Fitting a nanobody to a DUF86 domain-containing protein

This site on a DUF86 domain-containing protein from Bacteroidota poses a mixed chemical problem: its helices and loops present oily side chains beside charged ones. Burying the former is generally favorable, while burying the latter without a partner is costly. All structures and outcomes here are computed, and none comes from an assay.

Target: MTEKEKKFLADIEHSIELIESFIIEIKSFEQYSKDEKTKSAVERHLGIIGEAVNKFLKSLMIISLKMRFKSSV

Starting nanobody: QVQLVETGGGLVQPGGSLRLSCTASGFTESIILWTWYRQAPGKQRELVAVIISRLGITNYTDSVRGRFTISRDNTKNMVYLQMNSLKPEDTAVYYCNVERNDSWGQGTQVTVSS

A model of the two together, with the target as the first chain:
């Protein structure tokens, strides 16, 4: 695994950890849906994950897949 | 070394369904990504579906979106591919993988024939 591929995986892991930390106190979808700051932060990191996964898979010489992640908290 | 074992393939008529399973063993770390690929005779291996293990978030290649569903069981280190409304163009050997780039299992043959 190249250094670039290791970086993409590290970025994915970091953004997952951040999303989990952002939602740790949220107990329901209704609470989440009203929290615009948390939603914006989660959506930003879902975007980062999607891009990093796409770059990682392209680095493996695999067909590009556009990632669109929705919040499922 | 990670070992991947794909099962659940078979011969099915158009419109039919199959459920593929993949078991991963030999891990020392948590899995980040599960992927399914397929390779038809004379074609390059193509990505079919991906799931982010911890979040359960999925994506699919356009040709299978709405027909195939990837899921995982983190407690068993397993990933699944539910394939519905199968078409002859889905005929291929199906492979699972994890975020590694150099090890493939034997795959499982899916044949959709009228």

Numbering runs sequentially along each chain, not by an antibody scheme. Mutations are always in the binder, and each mutant is built from and compared with the working design, the best so far.

Q: Is the predicted effect of E to S at position 29, E to D at 99 and N to D at 101 positive, negative or null?

A: Strongly positive, and this becomes the working design. Positions 29 and 101 make no steady contact before or after. In CDR3, the shorter D99 keeps target L9 but loses F56. The pose shifts, and binder R100 gains a salt bridge to target E5, which may explain the improvement, though no single mutation can be credited.

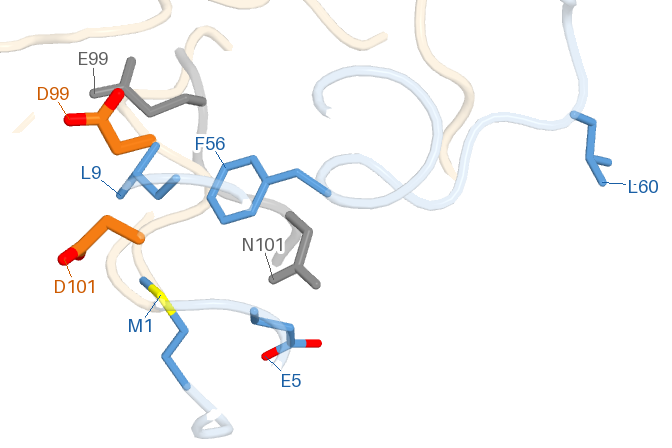
E to D at 99 and N to D at 101 near target E5, L9 and F56, with old side chains gray, new ones orange and target residues blue. Throughout, dashed lines are the polar contacts of just the one model drawn; the text counts only contacts that most of the models share.

Q: Are T to I at position 35 and L to F at 55 a gain or a loss?

A: A large predicted loss. T35 in CDR1 touches target L57, and L55 in CDR2 rests on target I16 and I19. The mutant has no reliable pose; added bulk may crowd either spot.

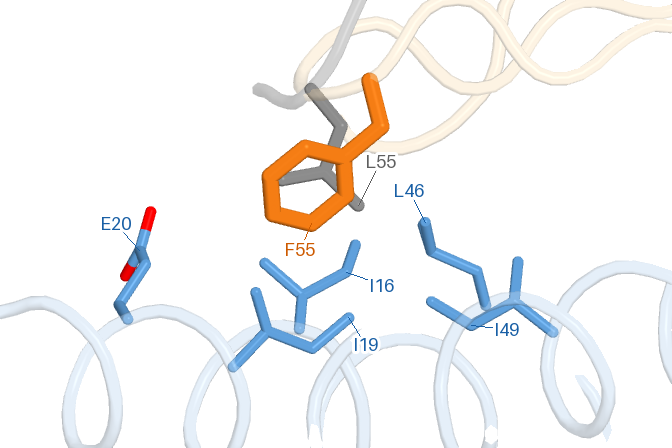
L to F at 55 near target I16 and I19.

Q: How do R to K at position 54 and L to F at 55 compare with the working design?

A: They are predicted to fall far short, with no dependable pose. R54 in CDR2 forms salt bridges with target E17 and E20. Lysine keeps the charge but lacks arginine's broad hydrogen-bonding tip, although the recurring F55 could equally be responsible.

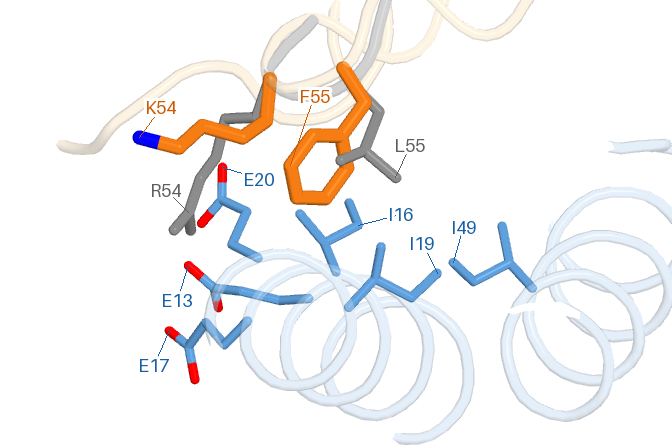
R to K at 54 and L to F at 55, overlaid on the earlier pose, near target I16, E17 and E20.

Q: What is the predicted effect of I to Q at position 32, L to Y at 33 and R to D at 100?

A: Strongly negative, and the placement becomes uncertain. In CDR1, I32 lies against target L9 and E13, and L33 against V53 and F56. Both become more polar, while an acid replaces the partner of target E5.

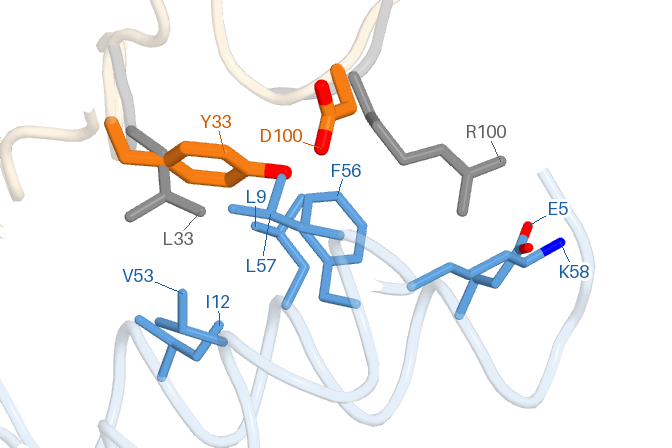
L to Y at 33 and R to D at 100, overlaid on the earlier pose, near target E5, V53 and F56.

Q: Does binding gain or lose from L to F at position 33 and D to K at 99?

A: It is predicted to lose heavily, and no convincing pose emerges. The ring may fit poorly against target V53 and F56, or the longer, oppositely charged lysine may be unwelcome beside target L9.

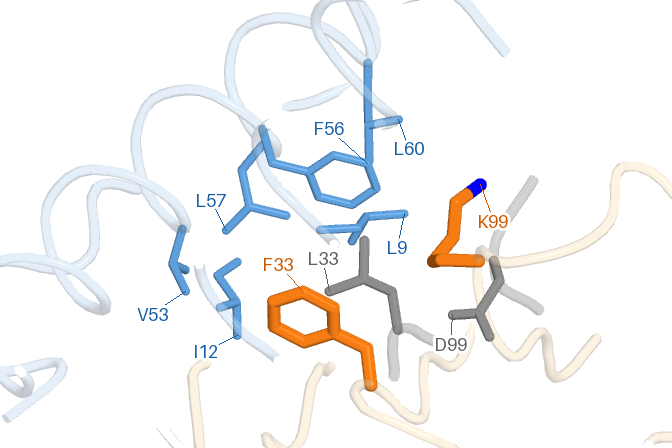
L to F at 33 and D to K at 99 near target L9, V53 and F56.

Q: How does a mutant with I to N at position 32, L to I at 33 and R to K at 54 fare?

A: Far worse in the prediction, with its docking unresolved. Asparagine offers less oily surface to target L9, isoleucine changes the shape facing V53, and lysine may bridge the target glutamates less well.

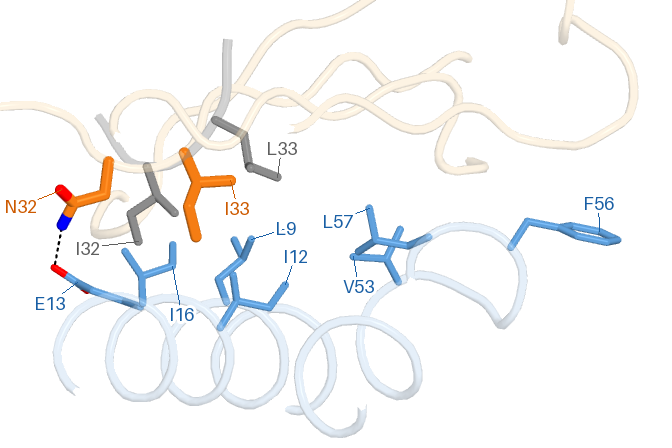
I to N at 32 and L to I at 33 near target L9, E13 and V53.

Q: Are R to Y at position 54 and N to T at 59 positive, negative or null?

A: Strongly negative, as modelled, with no trustworthy pose. Tyrosine cannot form salt bridges with target E17 and E20, a plausible cost, but N59 in CDR2, which touches target I63, changes too.

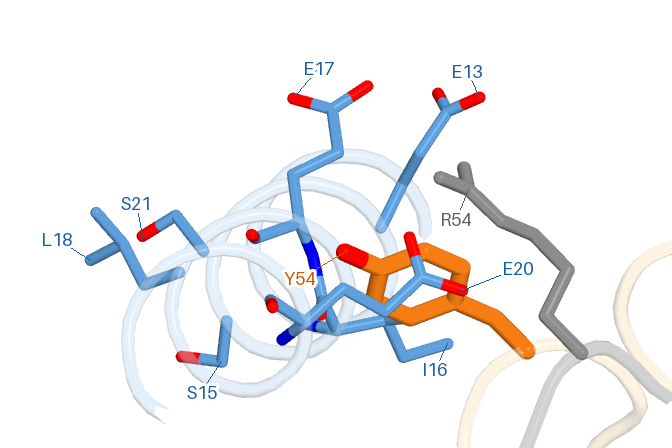
R to Y at 54, overlaid on the earlier pose, near target E17 and E20.

Q: Would you call I to W at position 32, L to M at 33 and D to S at 99 a gain or a loss?

A: A large predicted loss, without a settled pose. Both CDR1 residues remain hydrophobic, so shape may matter along target L9, V53 and F56, though binder position 99 also loses its charge.

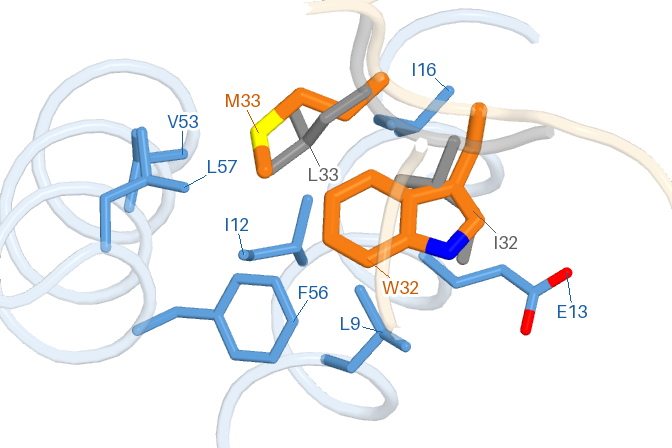
I to W at 32 and L to M at 33, overlaid on the earlier pose, near target L9, V53 and F56.

Q: How do L to F at position 33 and R to Y at 100 measure up?

A: They are expected to underperform badly. In a shifted pose, F33 keeps target V53 and trades F56 for L9 and I12. Y100 hydrogen bonds to the target backbone at A52 and V53, but the E5 salt bridge is gone, and binder T35 leaves target L57. The new contacts apparently do not compensate.

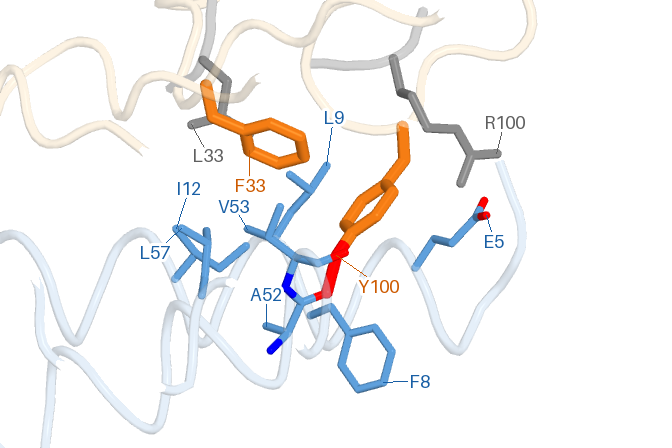
L to F at 33 and R to Y at 100 near target E5, L9 and V53.

Q: What effect do L to T at position 33 and T to M at 58 have?

A: A strongly negative one in the model, which finds no firm pose. T58 in CDR2 has no steady contact, so suspicion falls on the smaller, more polar T33 facing target V53 and F56.

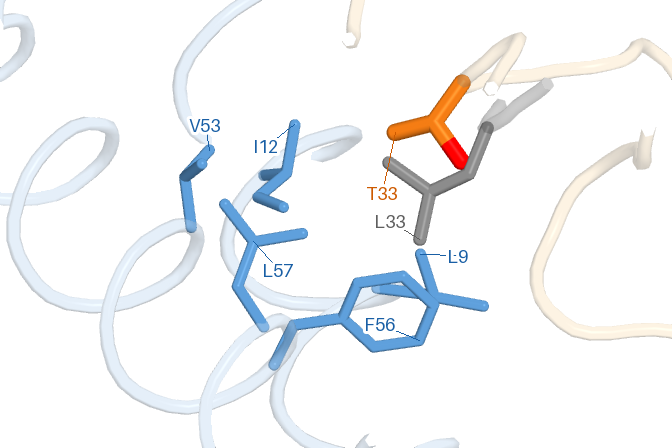
L to T at 33 near target V53 and F56.

Q: Are N to E at position 59 and R to I at 100 a gain or a loss?

A: A large computed loss. The pose shifts, and E59 leaves target I63 and only grazes target N54. I100 touches target E5 but cannot pair with its charge, and binder L33 loses target V53 and F56.

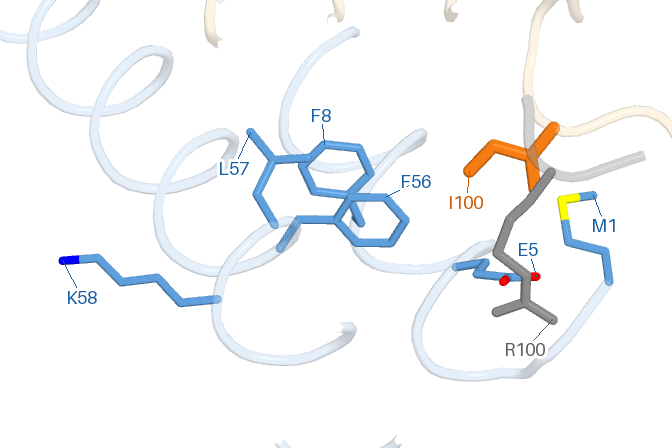
R to I at 100 near target E5 and F56.

Q: Where do L to R at position 33 and T to N at 58 stand against the working design?

A: Far behind in the prediction, with no credible pose. A charge facing target V53 and F56 would be costly to bury, whereas binder position 58 has no steady contact to lose.

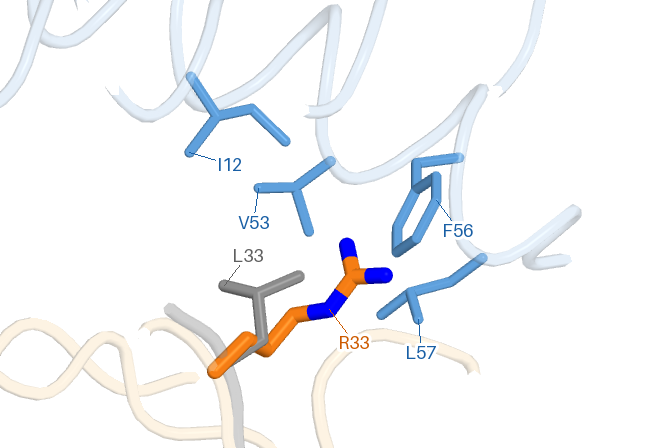
L to R at 33, overlaid on the earlier pose, near target V53 and F56.

Q: Is the effect of L to Y at position 55 and R to Q at 100 positive, negative or null?

A: Strongly negative by prediction, and the pose is uncertain. Like phenylalanine, tyrosine may be too bulky against target I16 and I19, and glutamine offers target E5 no charge.

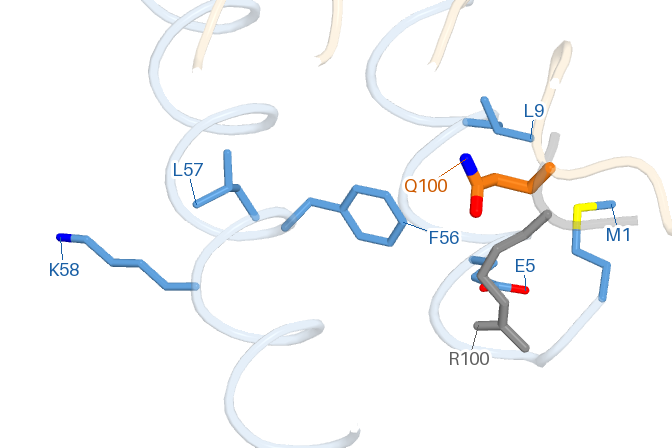
R to Q at 100 near target E5 and F56.

Q: Do I to A at position 57 and R to F at 100 bring a gain or a loss?

A: A large predicted loss. In CDR2, the small A57 gives up contact with target L65. F100 lies against target L9, F56 and L57 but forfeits the E5 salt bridge and a hydrogen bond to the F56 backbone. Either sacrifice could matter.

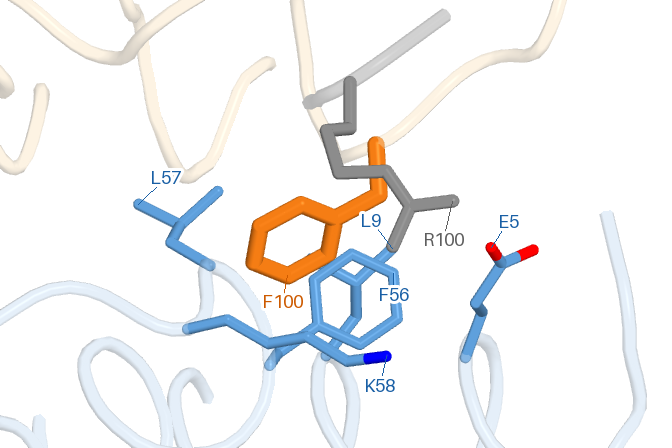
R to F at 100 near target E5, L9 and F56.

Q: How do T to Q at position 58 and D to N at 101 compare?

A: They are predicted to outperform the working design, and both are kept. Position 101 thus returns to its starting residue. Neither position touches the target steadily before or after, so contacts do not explain the gain.

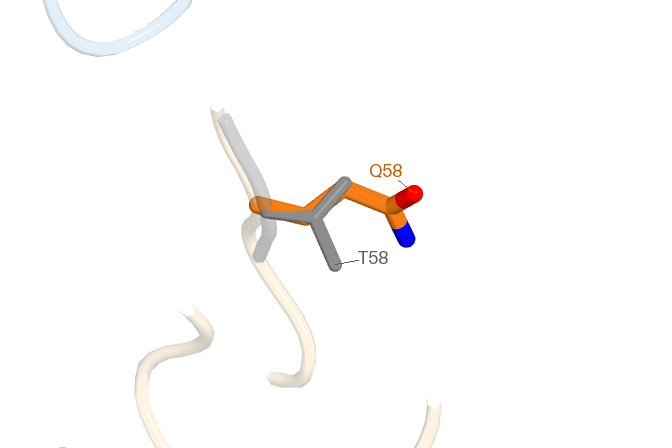
T to Q at 58, with no target residue close enough to draw.

Q: What is the effect of L to I at position 33, R to Y at 54 and R to N at 100?

A: Strongly negative in the calculation, leaving no reliable pose. The charged partners of target E5, E17 and E20 disappear together, and the side chain against target V53 and F56 changes shape.

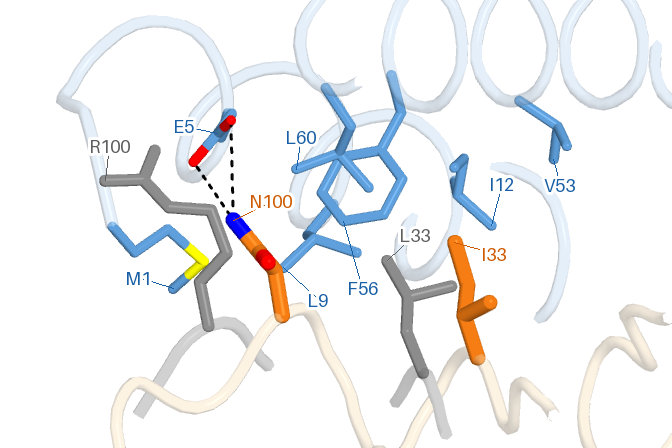
L to I at 33 and R to N at 100 near target E5, V53 and F56.

Q: Are V to Y at position 50 and I to V at 57 a gain or a loss?

A: A predicted gain, and both are kept. In CDR2, V50 touches target L57, whereas the larger Y50 reaches V53, M61 and L65. V57 retains target M67 and adds L46. This wider hydrophobic coverage plausibly outweighs the loss of binder R54's bridge to target E17 and R100's backbone hydrogen bond.

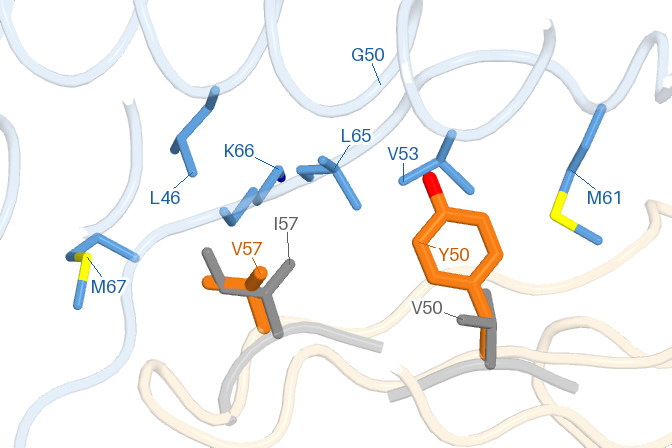
V to Y at 50 and I to V at 57 near target L46, V53, M61, L65 and M67.

That mutant is the best overall, predicted to bind far better than the start through a confidently modelled interface. It carries S29, Y50, V57, Q58 and D99, with Q58 now touching target R68.

Final nanobody: QVQLVETGGGLVQPGGSLRLSCTASGFTSSIILWTWYRQAPGKQRELVAYIISRLGVQNYTDSVRGRFTISRDNTKNMVYLQMNSLKPEDTAVYYCNVDRNDSWGQGTQVTVSS

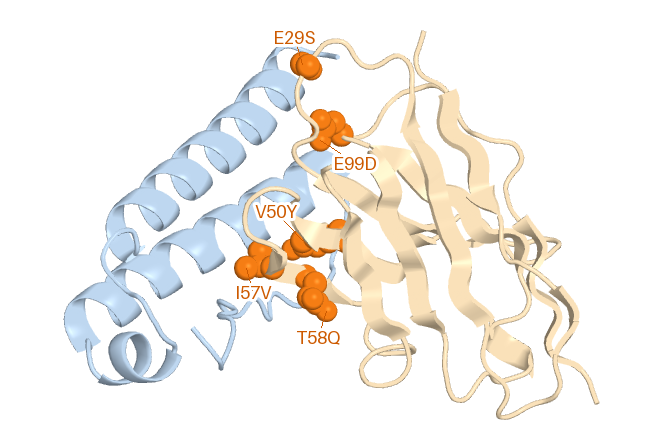
The final complex, with the target pale blue, the binder pale orange and side chains that differ from the start as orange spheres.

The predictions favor a hydrophobic center flanked by arginines. Binder I32 covers target L9, L33 covers V53, F56 and L57, and I52 and L55 meet I16. Binder Y50 and V57 extend the packing toward the target's loop around M61, L65 and M67, while binder R54 and R100 pair with target E20 and E5.

The predictions argue against replacing either arginine, putting rings at binder position 55, or changing the size, branching or polarity of I32 and L33. Because every mutant combines mutations, these preferences are inferences from recurring patterns rather than isolated effects.